The target is a CYTH domain-containing protein from Planctomycetota.

Target sequence: MSAEIERVYLLRALPTPLPHGEVWRIDQGYLPLAPVAPYQLEGRLRRITHSDGSIEHIHTIKSGIGLVRQEIERSIDPETFAREWPRTIGRRLEKVRTRISVGDRLWEIDQFTQIPLVLAECELPSTDAPLDIPDWLAPFIVREVTEEPAFRNAELALRSGLLTGQ

Starting nanobody (VHH) sequence: QVQLQESGGGLVQAGGSLRLSCAASGSDFSFYMMGWYRQAPGKEREFVATIYIDGNPNYADSVKGRFTISRDNAKNTVYLQMNSLKPEDTAVYYCAVWDLDEVLGDPFAPYWGQGTQVTVSS

Structure prediction before any mutation:
Amino acid sequence: MSAEIERVYLLRALPTPLPHGEVWRIDQGYLPLAPVAPYQLEGRLRRITHSDGSIEHIHTIKSGIGLVRQEIERSIDPETFAREWPRTIGRRLEKVRTRISVGDRLWEIDQFTQIPLVLAECELPSTDAPLDIPDWLAPFIVREVTEEPAFRNAELALRSGLLTGQ
Amino acid sequence: QVQLQESGGGLVQAGGSLRLSCAASGSDFSFYMMGWYRQAPGKEREFVATIYIDGNPNYADSVKGRFTISRDNAKNTVYLQMNSLKPEDTAVYYCAVWDLDEVLGDPFAPYWGQGTQVTVSS
């Protein structure tokens, strides 16, 4: 288990120009709160498709809210992912993530595919670490949303599942 | 004030093609995102395709390679070219558009069209 410390910003649009970075396509879904046999997992499943076409499957458990969160993250095999993925129906999101290094910081710019939402995230080494907003990003920031529950990916995934039926 | 007019639905045999259109009218002409959802009888509405104002498209896995979304910003119109149609594509297809001001407030509150029926016979 490790602490994840990150700040999250709502953007008005994808930054233009966007600096070069590694691009991931992310398909993500959230499992029910407790495992019920025969299912063995809870938390979050993520499939990452890299630009070369290679695929990773990630299982993550996070706890806490806001700036500091606890997490356990591991790679899982495709068979485990396929078995558990159907349990995420109704709680999924899809986004394109661009990962941009700025000094010793990694900025992740997420452009969602099914809703017009763009977020910027930066993981920090400590809660009081300084964070300078890059010049290419600053004009696009609407506000910091780190402490806003509505912008948690779990909530976005649920609301994306509810976008049906209206 | 935004009104959406879908057209191009109908009956087609499997393997055939259809082109859906959705024209937006009203005082606002710049929609940040436009897209298509569909709902088959007895099923939940599902995502089909979206396209950002800069032309960046996204597709559901089930339609990739067969469907193409495009938009004409001058006409405030979004299109869905549907090729190699299958019986499982049978659904009511709904146009969705997001006003720029609405996006900054609530990305889950698009304007919806009334829907156009697509029926694919085997």
């Amino acid at each position: 288990m490790s602490a994840e410390i990150e700040r999250v910003y709502l953007l008005r649009a994808l930054p233009t120009p966007l600096p070069h970075g590694e691009v991931w396509r992310i398909d993500q879904g959230y499992l029910p709160l407790a495992p019920v046999a025969p299912y063995q997992l809870e938390g979050r499943l993520r499939r990452i498709t890299h630009s070369d076409g290679s695929i990773e499957h990630i299982h993550t458990i996070k706890s806490g809210i806001g700036l500091v969160r606890q997490e356990i993250e591991r790679s899982i095999d495709p068979e485990t992912f396929a078995r558990e993925w159907p349990r995420t129906i109704g709680r999924r999101l899809e986004k394109v993530r661009t990962r941009i290094s700025v000094g010793d910081r990694l900025w992740e710019i997420d452009q969602f595919t099914q809703i017009p939402l763009v977020l910027a995230e930066c993981e920090l080494p400590s809660t009081d670490a300084p964070l300078d907003i890059p010049d290419w990003l600053a004009p696009f920031i609407v506000r910091e949303v780190t402490e806003e529950p509505a912008f948690r990916n779990a909530e976005l995934a649920l609301r994306s599942g509810l976008l049906t039926g209206q | 004030q935004v009104q959406l007019q879908e057209s191009g639905g109908g009956l087609v045999q499997a393997g055939g093609s259809l082109r859906l259109s959705c024209a937006a009218s009203g005082s606002d002409f710049s929609f940040y995102m436009m897209g298509w959802y569909r709902q088959a009888p007895g099923k939940e509405r599902e995502f089909v395709a979206t396209i950002y104002i800069d032309g960046n498209p996204n597709y559901a896995d089930s339609v990739k390679g067969r469907f193409t979304i495009s938009r004409d910003n001058a006409k405030n119109t979004v299109y869905l070219q549907m090729n190699s149609l299958k019986p499982e594509d049978t659904a009511v297809y709904y146009c969705a558009v997001w006003d720029l001001d609405e996006v900054l407030g609530d990305p889950f509150a698009p304007y919806w069209g009334q829907g156009t029926q697509v029926t694919v016979s085997s």

All structures and binding outcomes described here are computed predictions, not measurements.

Round 1 makes N58S in the binder's CDR2, and predicted affinity falls sharply. Asparagine and serine both rest against target T113, so the contacts do not explain the drop. The shorter serine may simply cover this part of the target loop less well.

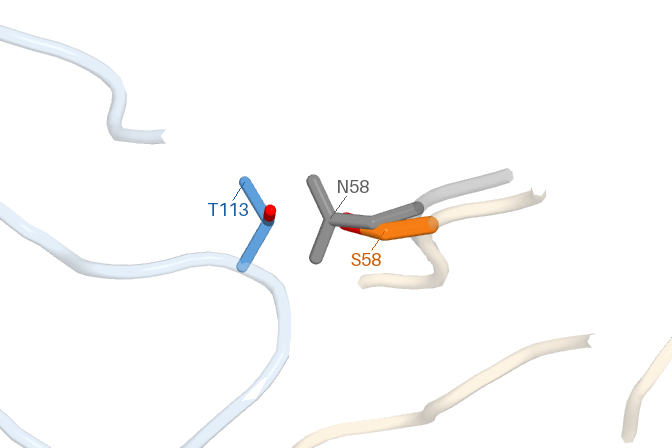
N58S beside target T113, with the old side chain in gray, the new one in orange and target residues in blue. In every panel, a dashed line is a polar contact in that particular model; the text follows the consensus of the predictions, so the two can differ.

Round 2 tries F108P in CDR3, which ranks far lower than the parent, still the starting design. Binder F108 lies against target I115 and the helical residues L156, R159, S160 and L163. With proline, the binder cannot be placed reliably. Losing the broad aromatic surface is a likely cause, and proline may also constrain the CDR3 backbone.

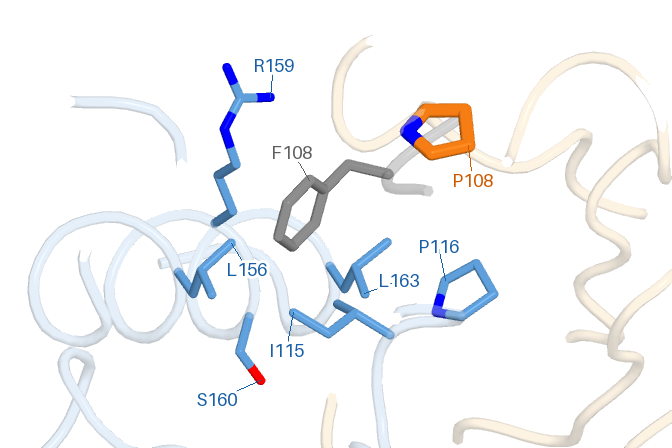
F108P with target I115, P116, L156, R159, S160 and L163.

In round 3, the CDR3 mutation V103Y is predicted to bind more weakly. Valine touches target P116, whereas tyrosine finds no lasting partner on the target. Its long side chain may be unable to settle where the valine sits.

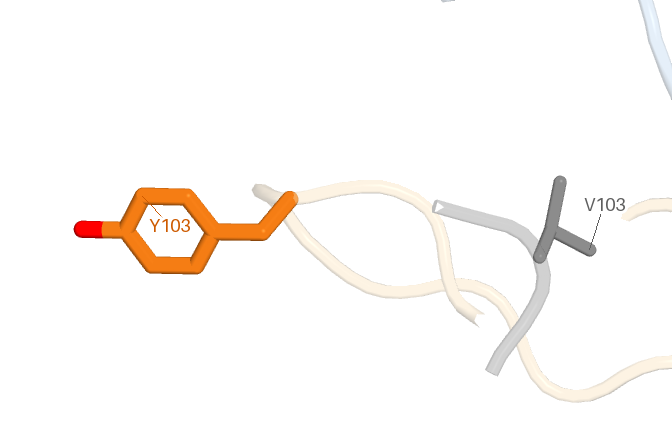
V103Y, with the old binder overlaid on the new pose and no target residue near enough to draw.

Round 4 puts Y52M into CDR2, and the predicted effect is strongly deleterious. Binder Y52 lies against target Q111 and P116 and hydrogen-bonds to the backbone of target F112 and I115. The methionine variant has no dependable pose to inspect, but it lacks both the ring and the hydroxyl that let tyrosine combine packing with polar bonding.

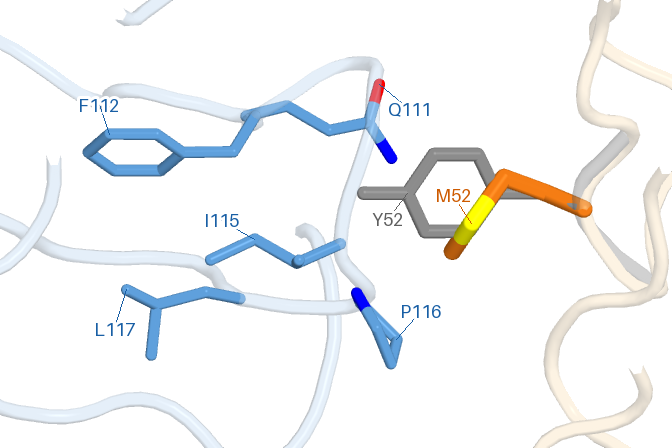
Y52M overlaid on the parent's pose, with target Q111, F112, I115, P116 and L117.

Round 5 makes Y32V in CDR1, and the design ranks higher. Tyrosine touches target A13 and P116, while valine keeps only P116, and binder P107 also loses its contact with P116. Lost contacts do not explain a gain, though a compact side chain may fit more easily beside the target proline. Y32V is carried forward as the new parent.

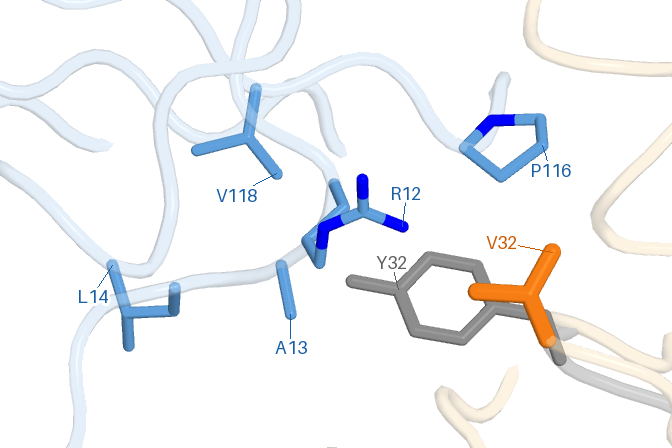
Y32V with target R12, A13, L14, P116 and V118.

With L104I in CDR3, round 6 is predicted to bind worse. In this parent, leucine sits against target V142; isoleucine only grazes V142 and R143. Binder P107 regains target P116, which does not compensate. Moving the branch closer to the backbone probably leaves the side chain poorly shaped to reach this patch.

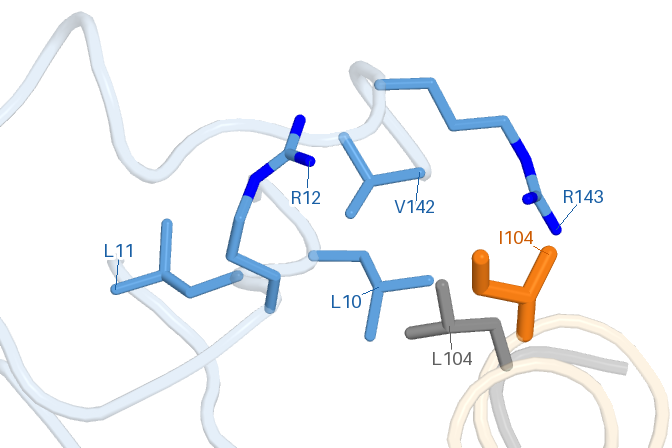
L104I with target L10, L11, R12, V142 and R143.

Round 7 tests M33N in CDR1, and it ranks far lower. Methionine covers target I115 and P116. Asparagine keeps P116 and hydrogen-bonds to its backbone, but gives up I115, and the pose shifts. Binder F31 now meets target R12, binder T50 meets P116, and binder Y52 trades its bond to the target backbone at I115 for one at L117. Meanwhile binder V32 leaves P116, and binder N56 loses its hydrogen bond to target Q111. The new interactions appear to be a poor exchange for nonpolar packing that holds the loop in register.

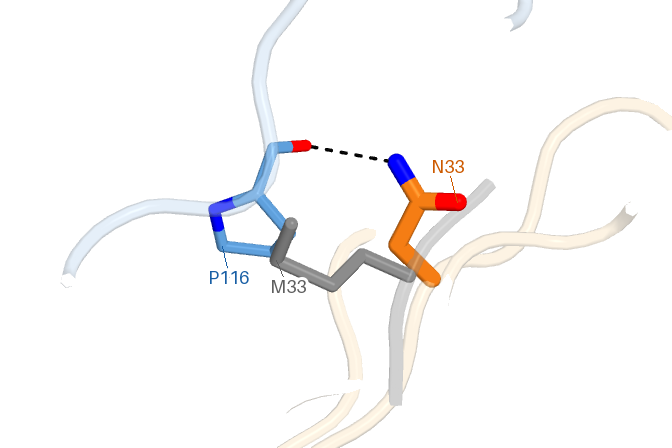
M33N beside target P116, with the old binder overlaid on the new pose.

Round 8 makes F108R, and predicted affinity falls steeply. The parent's phenylalanine spans target I115, L156, R159 and S160, while arginine holds no stable contact. Binder M33 picks up target Q114 and binder Y52 bonds to the backbone of target L117, without rescuing the design. A positive charge probably suits neither the nonpolar residues here nor the neighboring target R159.

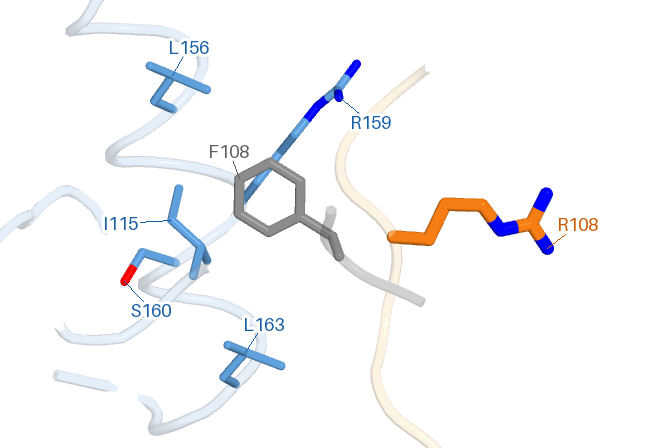
F108R with target I115, L156, R159, S160 and L163.

In round 9, V103H is predicted to bind more tightly. Histidine keeps the contact that valine makes with target P116. Nearby, binder L104 gains target R12 and binder P107 returns to P116, suggesting that CDR3 seats better as a whole. Given the tyrosine result, the smaller imidazole ring may fit where a longer aromatic group does not. The parent becomes Y32V/V103H.

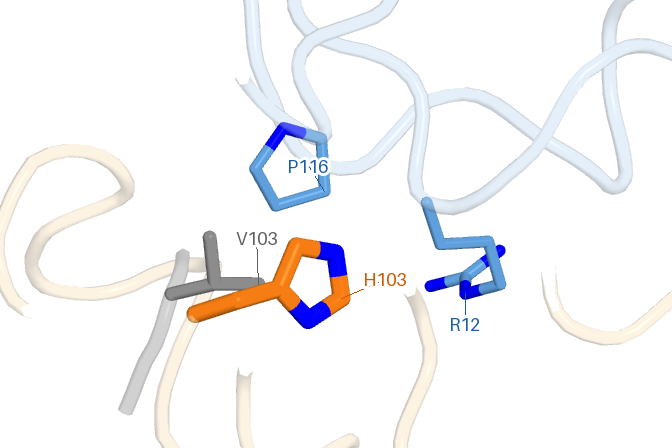
V103H with target R12 and P116.

Round 10 tries L104W, which is predicted to bind much worse. Leucine reaches both target R12 and V142, but tryptophan merely brushes V142, and binder H103 comes away from target P116. The bulky indole seems to unsettle this stretch of CDR3. Together with L104I, this suggests that shape matters here more than hydrophobicity alone.

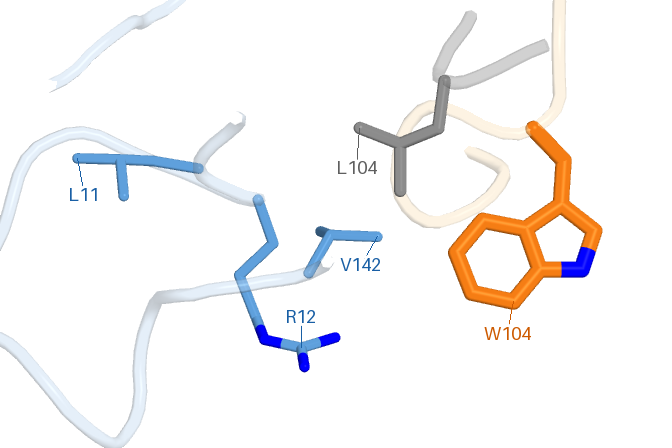
L104W with target L11, R12 and V142.

Round 11 repeats F108R, now on Y32V/V103H, and it again ranks far lower. The parent's ring still meets target I115, L156, R159 and S160, whereas the arginine variant yields no trustworthy placement. Histidine at binder position 103 evidently does not make the substitution tolerable.

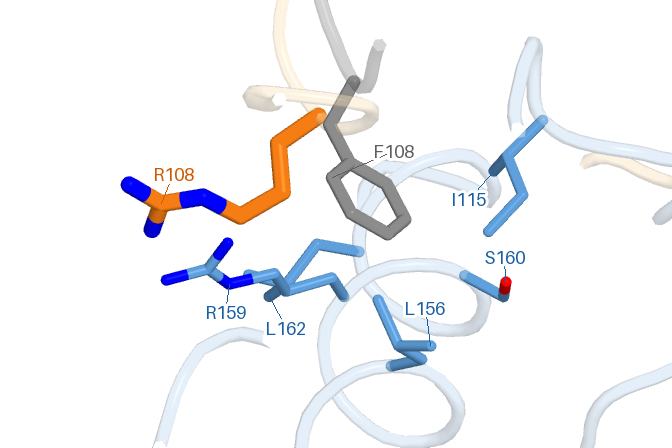
F108R with target I115, L156, R159, S160 and L162.

F108L, in round 12, is predicted to be strongly deleterious. Leucine keeps target R159 but exchanges I115, L156 and S160 for A150 and F151 as the binder moves. Binder Y37 gains target L163, and binder Y52 both touches and hydrogen-bonds to target L117. However, binder V32 and M33 lose target P116 and I115 respectively, and binder T50 loses its bond to the backbone of target T113. A smaller nonpolar group apparently cannot hold the pose that phenylalanine supports.

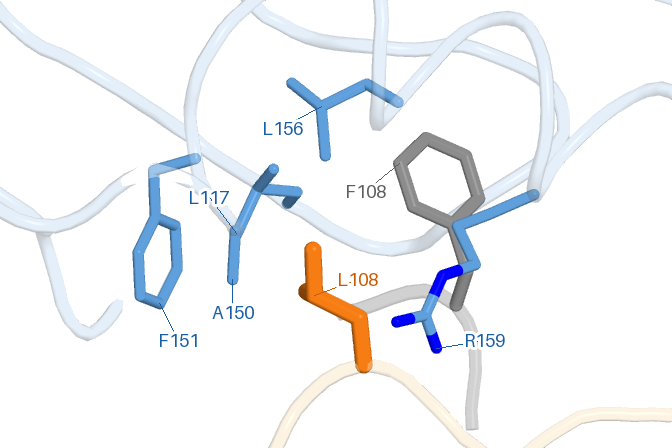
F108L with target L117, A150, F151, L156 and R159, the old binder overlaid on the new pose.

Round 13 makes P107V in CDR3, and predicted affinity falls. Proline touches target P116, and valine keeps that contact while adding target I115, so the contacts do not account for the result. Proline's restricted backbone may help position its binder neighbors: D106, which pairs with target R159, and F108.

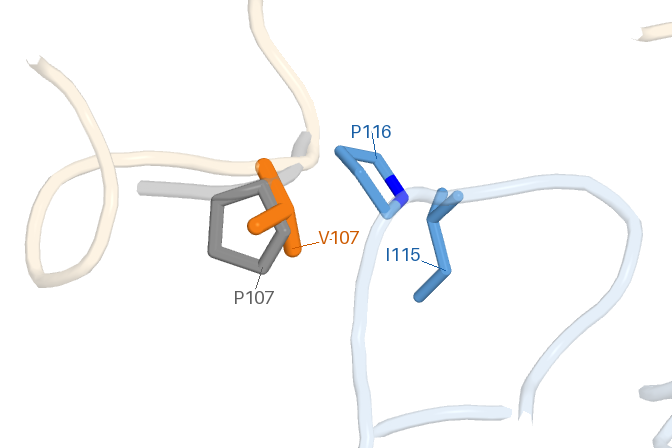
P107V with target I115 and P116.

In round 14, F108V is predicted to bind far more weakly. The modelled complex is too uncertain to assign new contacts. Valine is probably too short to bridge target I115 and the helix carrying L156, R159 and S160, as phenylalanine does.

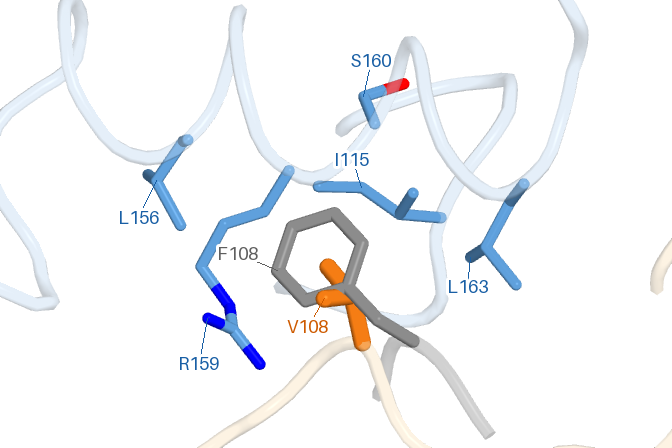
F108V with target I115, L156, R159, S160 and L163.

Round 15 tests F108I, which ranks far lower than the parent. Isoleucine keeps target I115 and R159 and adds P116 and L117, but loses L156 and S160 on the helix. Binder Y52 gains a bond to the backbone of target L117, while binder H103 leaves P116 and binder L104 leaves target R12 and V142. As with leucine, an aliphatic group seems unable to replace the flat ring, and the disturbance reaches other binder residues.

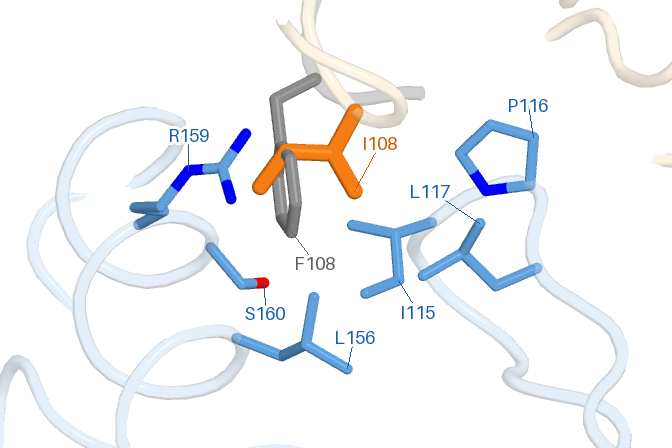
F108I with target I115, P116, L117, L156, R159 and S160.

Round 16 revisits Y52M on the current parent, and it is predicted to bind worse. Methionine only skims target Q111, giving up tyrosine's packing against P116 and its hydrogen bonds to the backbone of F112 and I115. Binder Y37 gains target L163. The penalty is milder than in round 4, but it again points to the value of the ring and hydroxyl.

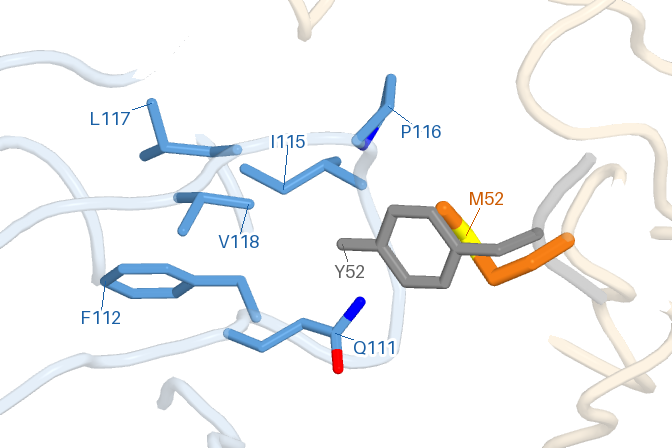
Y52M with target Q111, F112, I115, P116, L117 and V118.

The best design overall is Y32V/V103H. It ranks far higher than the starting nanobody, and its interface is predicted with confidence.

Final sequence: QVQLQESGGGLVQAGGSLRLSCAASGSDFSFVMMGWYRQAPGKEREFVATIYIDGNPNYADSVKGRFTISRDNAKNTVYLQMNSLKPEDTAVYYCAVWDLDEHLGDPFAPYWGQGTQVTVSS

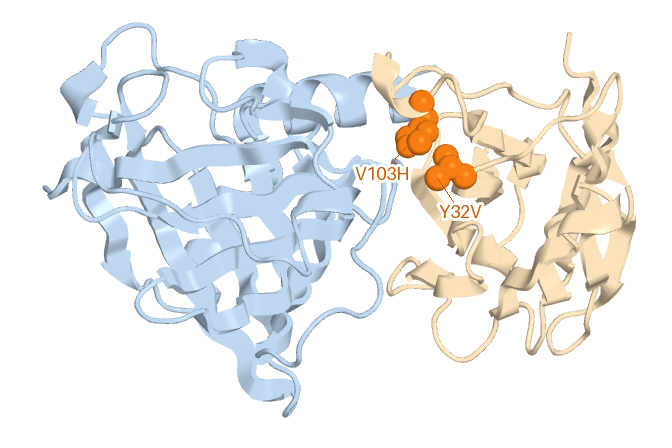
The whole final complex, with the target in pale blue, the binder in pale orange and the Y32V/V103H side chains as orange spheres.

The predictions favor a binder that grips the target loop from T113 to P116 and also reaches the helical surface from L156 to T164. Target P116 is the hub, surrounded by binder V32, M33, Y52, W98, H103 and P107. Among the residues tried, the preferences are compact valine at 32, nonpolar methionine at 33, tyrosine at 52 for packing and bonds to the target backbone, histidine at 103 and proline at 107. Leucine at 104 suits target R12 and V142. Phenylalanine at 108 links the loop to the helix, and every replacement tried there sharply lowers predicted affinity. Asparagine is favored at 58, although its contacts do not show why.

Other modelled contacts are untested by mutation. Binder Y37, T50 and N56 hydrogen-bond to target Q114, T113 and Q111 respectively, binder D106 forms a salt bridge with target R159, and binder P110 and W112 cover target L163.

The predictions argue against serine at binder position 58, asparagine at 33, methionine at 52, tyrosine at 103, isoleucine or tryptophan at 104, valine at 107, and proline, arginine or an aliphatic residue at 108. Several lower-ranked variants gain contacts, so a new contact is best weighed against what it displaces around target I115, P116 and the helix.